Interviewer: How does a small protein grip a site that combines an exposed strand edge, a greasy helical patch and charges of both signs? That is the problem posed by this halobacterial output domain-containing protein.

Target sequence: MSTVDSSSTSAADGETSVSFAVVEAVSAAVETPPLELPPLARAIDPDALNALFTDSRPGSQVEFRYAGCVVTVRSDRTVTVSADD

Starting binder, 80 residues: PKRRLEITVERKDDDVIITINGKELTYKKNGPDIRIIIEDDGDDKEVINRFRIYIKVVAKLLGLEDQLEEFFDLLKEALQ

Predicted structure:
């Protein structure tokens, strides 16, 4: 695998969590099924990640490393995945 | 007035370096590399309350809940 392009995925309202949206976005970016990815919990506590966006304001974002990628989650629940140089 | 909270967590050797609006704290802990940016243009009281919630979540993430008073002191200085 030589490169990972940026991609964006929005989480649906309701039962869809930020954590789920992250795994789906990374799965698509590295072309790997979610069950074959490292557990998100090894990179960041999924409950803490979700809690950061429970009452977030516009312009809020969180950036962290997961599965060889840099993942950015924004307050509108857009997830951007880019290569970890 | 718009207020900004920037929290950076960087792992270096056996330490974690936490930066809150440019002020550093260092602890002997293991933790993820993360960067958090919050901007908020609400009333001062509401903004401070929301920023305290974010600080509590970060402290829990790092296992540093016993250091919350130090984090809250830095938040006060950052918002002056």
């Amino acid at each position: 695998m030589s490169t990972v392009d940026s991609s964006s995925t929005s989480a649906a309202d309701g039962e869809t969590s930020v954590s789920f949206a992250v795994v789906e976005a990374v799965s698509a970016a590295v072309e790997t099924p979610p069950l074959e990815l490292p557990p998100l919990a090894r990179a960041i506590d999924p409950d803490a990640l979700n809690a950061l966006f429970t009452d977030s304001r516009p312009g809020s974002q969180v950036e962290f490393r997961y599965a060889g990628c840099v993942v950015t989650v924004r307050s509108d629940r857009t997830v951007t995945v880019s290569a970890d140089d | 007035p718009k207020r900004r909270l920037e929290i950076t967590v960087e792992r270096k050797d056996d330490d974690v370096i936490i930066t809150i609006n440019g002020k550093e704290l260092t602890y002997k802990k293991n933790g993820p590399d993360i960067r958090i940016i919050i901007e908020d243009d609400g009333d001062d009281k509401e903004v401070i309350n929301r920023f305290r919630i974010y600080i509590k979540v970060v402290a829990k993430l790092l296992g540093l809940e016993d250091q919350l008073e130090e984090f809250f002191d830095l938040l006060k200085e950052a918002l002056q």

Designer: In the starting model, the binder's fourth strand pairs with the target's strand at Gln61 and Glu63. Its first helix covers the target's Ile44, Ala48 and Leu52. All structures and outcomes here are computed, and none has been confirmed by experiment.

Interviewer: What does the first round's change to the binder, I36L, do?

Designer: It is predicted to leave binding about the same. Leucine rests against the target's Val62 as isoleucine does, so either greasy shape seems to fit. Ile36 stays.

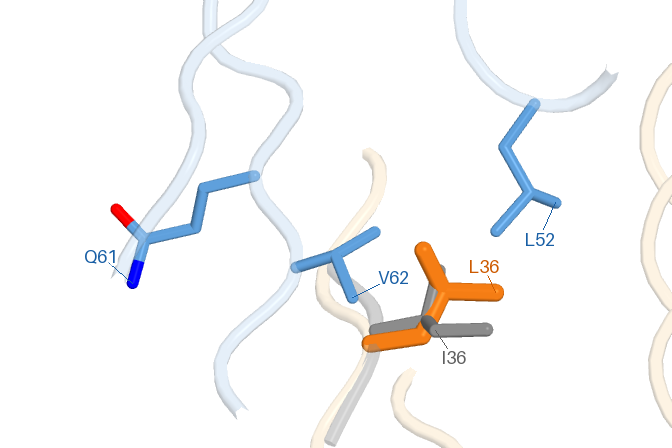
I36L near the target's Leu52, Gln61 and Val62, with the old side chain gray, the new one orange and target residues blue. Each close-up shows one of several predicted models, with close polar atoms joined by dashes; the text counts only contacts that most of the models share.

Interviewer: And I36M+I37V+Y54F+L61Y?

Designer: That is expected to be a far weaker binder, and it is dropped. The changes span the binder's pairing strand and first helix, but the complex is too uncertain to read new contacts or blame any one residue.

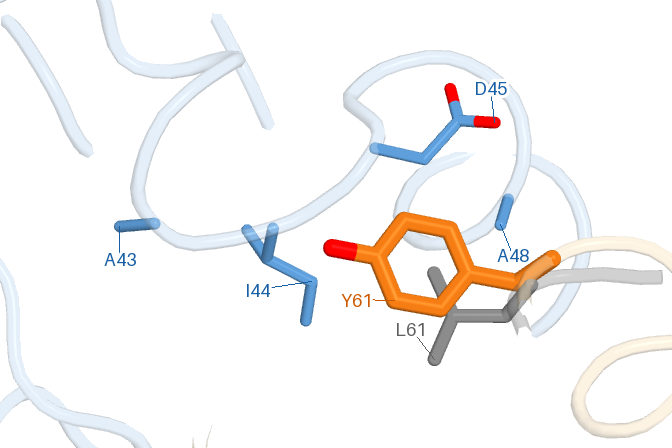
L61Y with the target's Ala43, Ile44, Asp45 and Ala48.

Interviewer: What about I53R+V57I in that helix?

Designer: The pair is predicted to strengthen binding and becomes the best design so far. Ile57 keeps valine's contacts with the target's Ala48 and Leu52 and also reaches Ala51, while Arg53 only grazes the target's Asp55. Fuller coverage of the greasy patch is a plausible cause, though neither change is tried alone.

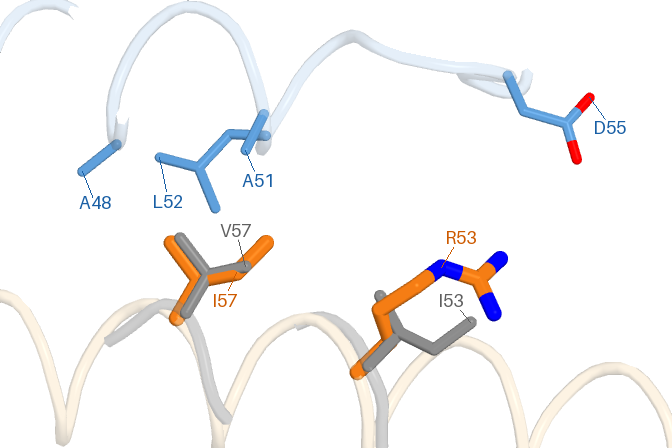
V57I and I53R with the target's Ala48, Ala51, Leu52 and Asp55.

Interviewer: How does Y54K fare on top of that?

Designer: It is expected to be a stronger binder, so it carries forward. Tyrosine lies against the target's Leu52. Lysine keeps that contact and adds a salt bridge to the target's Asp55, probably suiting this spot because it offers a hydrocarbon stem with a charged tip. The binder's Glu39 also gains a backbone hydrogen bond to the target's Gly59.

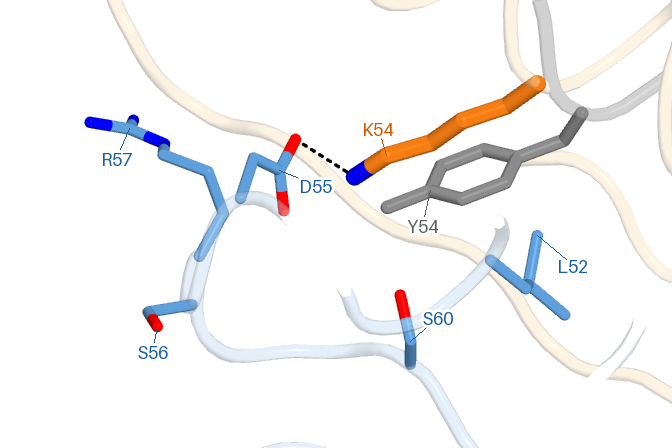
Y54K with the target's Leu52, Asp55, Arg57 and Ser60.

Interviewer: Next is Y27F+I38V+I48R+F72E.

Designer: Together they are predicted to weaken binding and are set aside. Binder position 38 brushes the target's Gly59 and Ser60 either way, and the others make no lasting contact, so the interface doesn't explain it. Replacing greasy residues with charges might unsettle the binder's own fold.

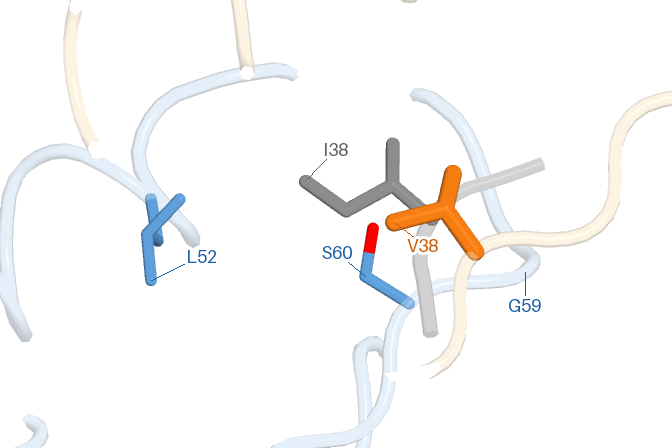
I38V with the target's Leu52, Gly59 and Ser60.

Interviewer: Does K60R matter, given that the charge is the same?

Designer: It is predicted to strengthen binding, giving a new best design so far. Lys60 has no consistent partner in this setting, whereas arginine lies against the target's Ala48. Its longer reach may help it cover the helical patch.

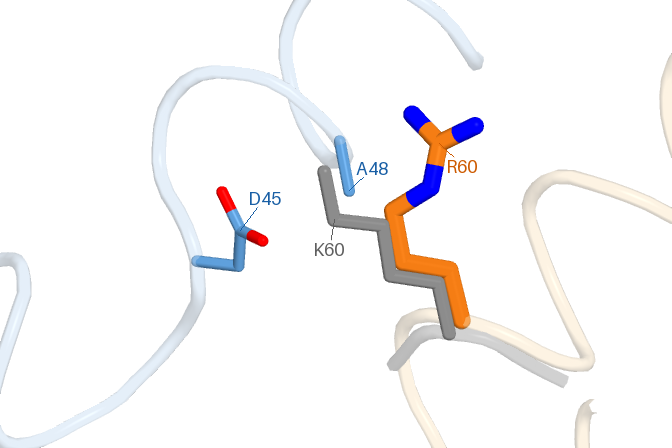
K60R with the target's Asp45 and Ala48.

Interviewer: What happens with D40R, on the pairing strand?

Designer: This variant is expected to be a much weaker binder. The binder's Asp40 forms a salt bridge with the target's Arg57 and touches Pro58, and arginine does neither. A positive charge facing another likely pushes this end away, so Asp40 stays.

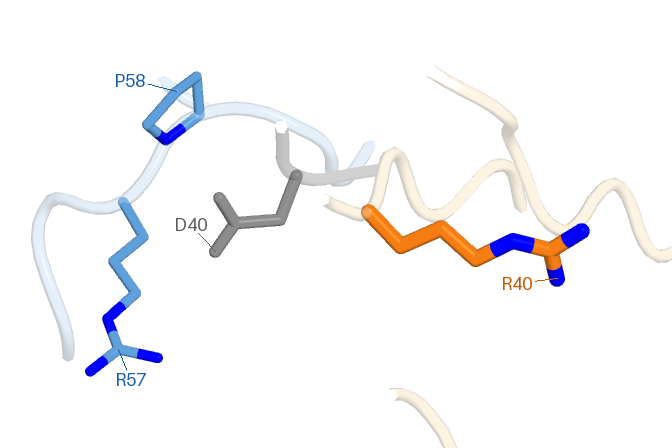
D40R with the target's Arg57 and Pro58.

Interviewer: And D33Y, in the loop before that strand?

Designer: It is predicted to weaken binding sharply and is discarded. Aspartate only skims the target's Phe64 and Arg65, while tyrosine settles against Glu63 and Arg65. However, the binder's Arg35 loses its salt bridge to the target's Glu63, and contacts with the target's Pro58 vanish. The bulky ring may shift the whole strand.

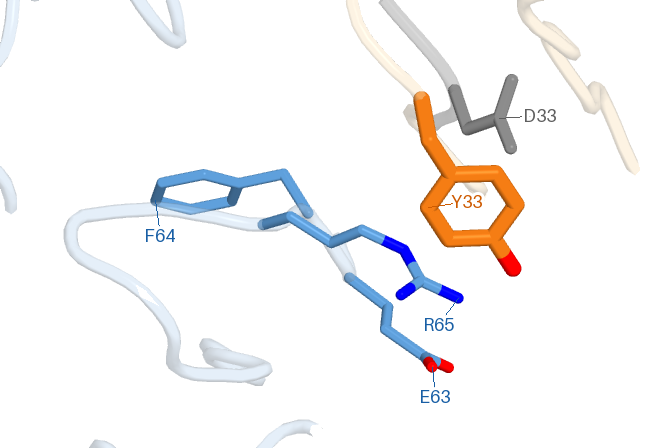
D33Y with the target's Glu63, Phe64 and Arg65.

Interviewer: How about P1S+I37T+I38V+Q67K?

Designer: The result is expected to be a stronger binder and is now the best design so far. Thr37 keeps the backbone hydrogen bond to the target's Gln61. Val38 gives up the target's Pro58 and lightly touches Leu52, Gly59 and Ser60. The binder's Lys54 bridge to Asp55, which had lapsed, returns. Ser1 and Lys67 have no regular target contact, and no single change can take the credit.

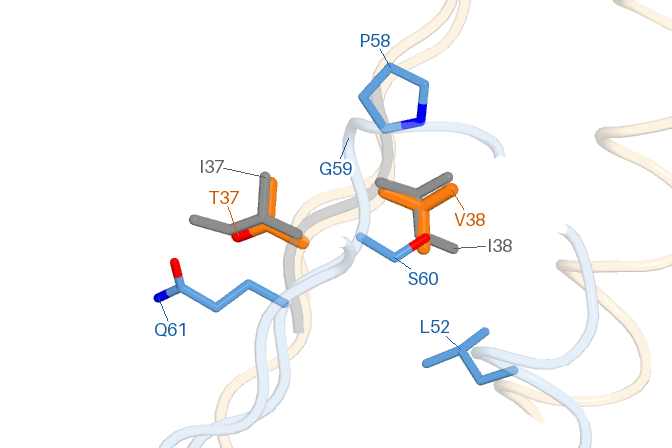
I37T and I38V with the target's Leu52, Pro58, Gly59, Ser60 and Gln61.

Interviewer: What if T37I+V38I restores both isoleucines?

Designer: Predicted binding is essentially unchanged, so Thr37 and Val38 remain. Ile37 adds contact with the target's Gln61 and Ile38 with Leu52, but the binder's Glu39 loses its backbone bond to Gly59. Both positions seem to accept either branched residue, which leaves the previous round's gain unexplained.

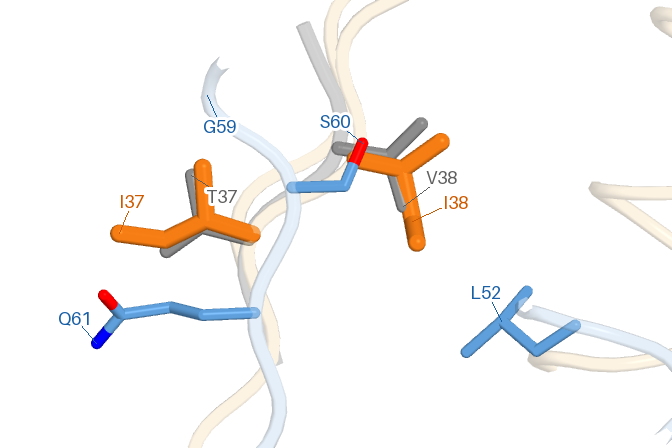
T37I and V38I with the target's Leu52, Gly59, Ser60 and Gln61.

Interviewer: Then R35L+V38E+R50L+K54T?

Designer: That set is predicted to weaken binding greatly and is not kept. Leu35 preserves the backbone bond to the target's Glu63, Leu50 still meets Arg57, and Glu38 just grazes Ser60. Thr54 loses lysine's salt bridge to the target's Asp55 and its hydrogen bonds to Ser60 and the Leu52 backbone. That loss is a reasonable suspect, though the changes can't be separated.

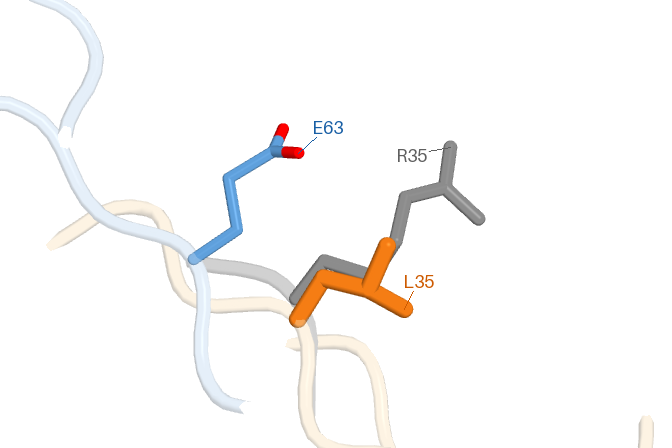
R35L with the target's Glu63.

Interviewer: What does D40E do?

Designer: It makes no real difference to predicted binding, and Asp40 is retained. Glutamate forms the same salt bridge with the target's Arg57, suggesting that charge matters more here than length.

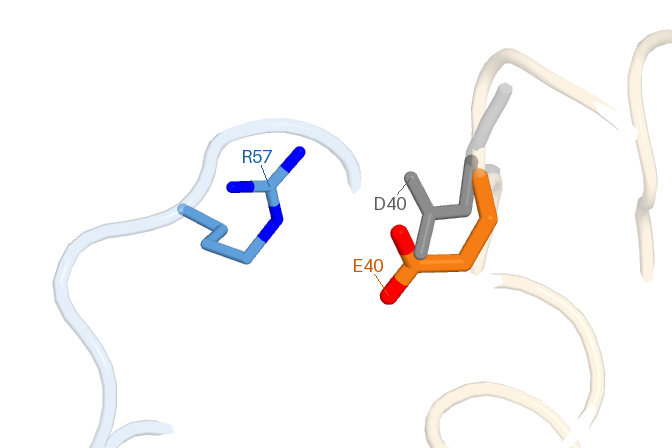
D40E with the target's Arg57.

Interviewer: And V38Q?

Designer: It is expected to be a weaker binder, so Val38 stays. Glutamine makes only glancing contact with the target's Arg57, Gly59 and Ser60, while the binder's Lys54 loses its links to Asp55 and Ser60. A longer polar side chain may disturb that neighboring network.

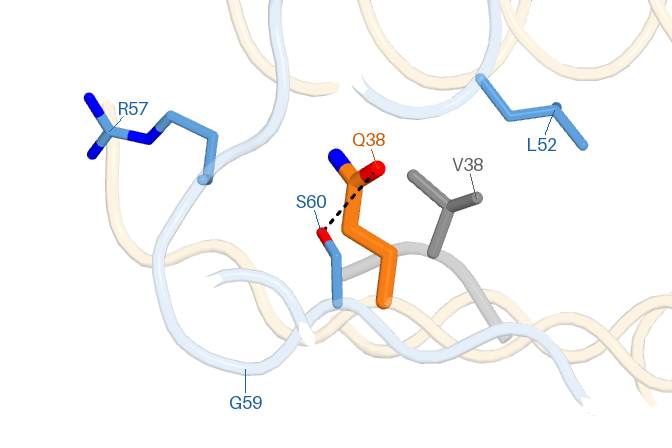
V38Q with the target's Leu52, Arg57, Gly59 and Ser60.

Interviewer: Where does D40Y+R50K+I57M+V58I land?

Designer: It is predicted to weaken binding severely and is rejected. Tyr40 and Lys50 both lose touch with the target's Arg57. Met57 lets go of the target's Ala48, although Ile58 reaches Leu52. Losing the acid at binder position 40 fits the D40R result, but the other changes may contribute.

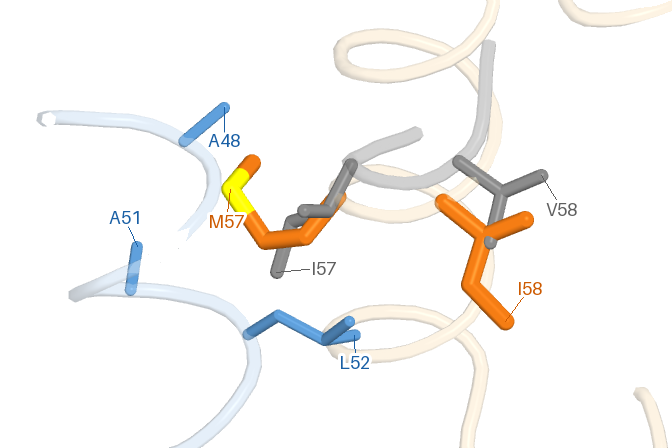
I57M and V58I with the target's Ala48, Ala51 and Leu52.

Interviewer: What about I57E alone?

Designer: A far weaker binder is expected, so Ile57 remains. Glutamate still reaches the target's Leu52 but leaves Ala48 and Ala51. The binder's Arg60 also loses Ala48 and the salt bridge it has by now formed with the target's Asp45. Placing a charge against this greasy patch probably costs hydration with nothing in return.

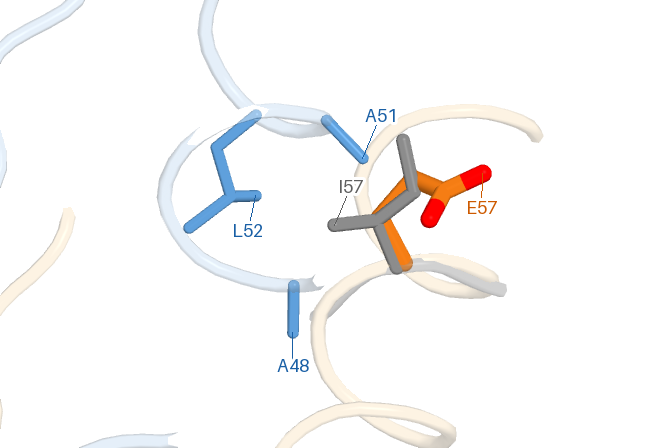
I57E with the target's Ala48, Ala51 and Leu52.

Interviewer: And R11K+D33P+R60K+L61I?

Designer: Predicted binding holds about level, and the changes are not adopted. Lys11 sits off the interface, and Pro33 trades a salt bridge with the target's Arg65 for simple contact. Lys60 matches arginine at the target's Asp45 and Ala48, so arginine's earlier advantage may depend on its surroundings. Like leucine, Ile61 covers the target's Ile44 and Ala48.

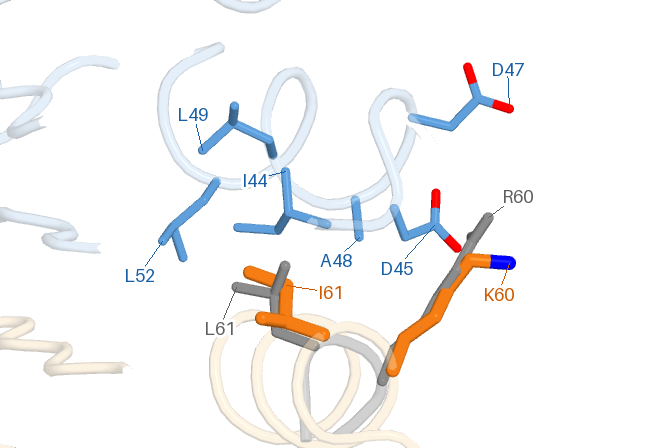
L61I and R60K with the target's Ile44, Asp45, Ala48 and Leu52.

Interviewer: What does R50W bring?

Designer: It is predicted to weaken binding substantially, so Arg50 stays. Tryptophan removes a like charge beside the target's Arg57, still touches that residue and adds Leu52. Yet the binder's Lys54 loses its hydrogen bonds to Ser60 and the Leu52 backbone, and Ile34 leaves the target's Val62. The large ring may force its neighbors out of position.

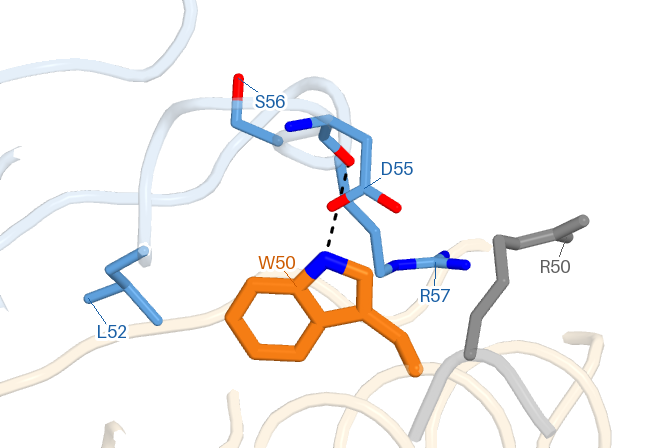
R50W with the target's Leu52, Asp55, Ser56 and Arg57.

Interviewer: Which design comes out best overall?

Designer: The one carrying P1S+I37T+I38V+I53R+Y54K+V57I+K60R+Q67K. It is expected to be a far stronger binder than the start, and its interface is modelled with confidence.

Final sequence: SKRRLEITVERKDDDVIITINGKELTYKKNGPDIRITVEDDGDDKEVINRFRRKIKIVARLLGLEDKLEEFFDLLKEALQ

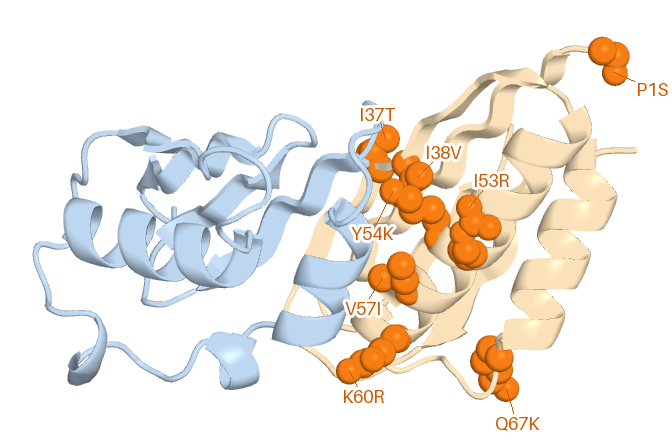
The whole final complex, with the target pale blue, the binder pale orange and side chains that differ from the start as orange spheres.

Interviewer: So what does this target want from a binder?

Designer: The predictions favor a paired strand backed by a helix. On the strand, binder residues 35, 37 and 39 hydrogen-bond through their backbones to the target's Glu63, Gln61 and Gly59, while greasy side chains at 34 and 36 cover Val62. Position 38 suits valine or isoleucine, and position 40 wants an acid facing the target's Arg57.

On the helix, they favor isoleucine at 57 and leucine or isoleucine at 61, over the target's Ile44, Ala48, Ala51 and Leu52. Positive side chains flank that patch, with lysine at 54 reaching the target's Asp55 and arginine, or perhaps lysine, at 60 reaching Asp45.

They disfavor a positive charge at binder position 40, an acid at 57, glutamine at 38, and bulky rings at 33 or 50, even where a ring adds contacts of its own.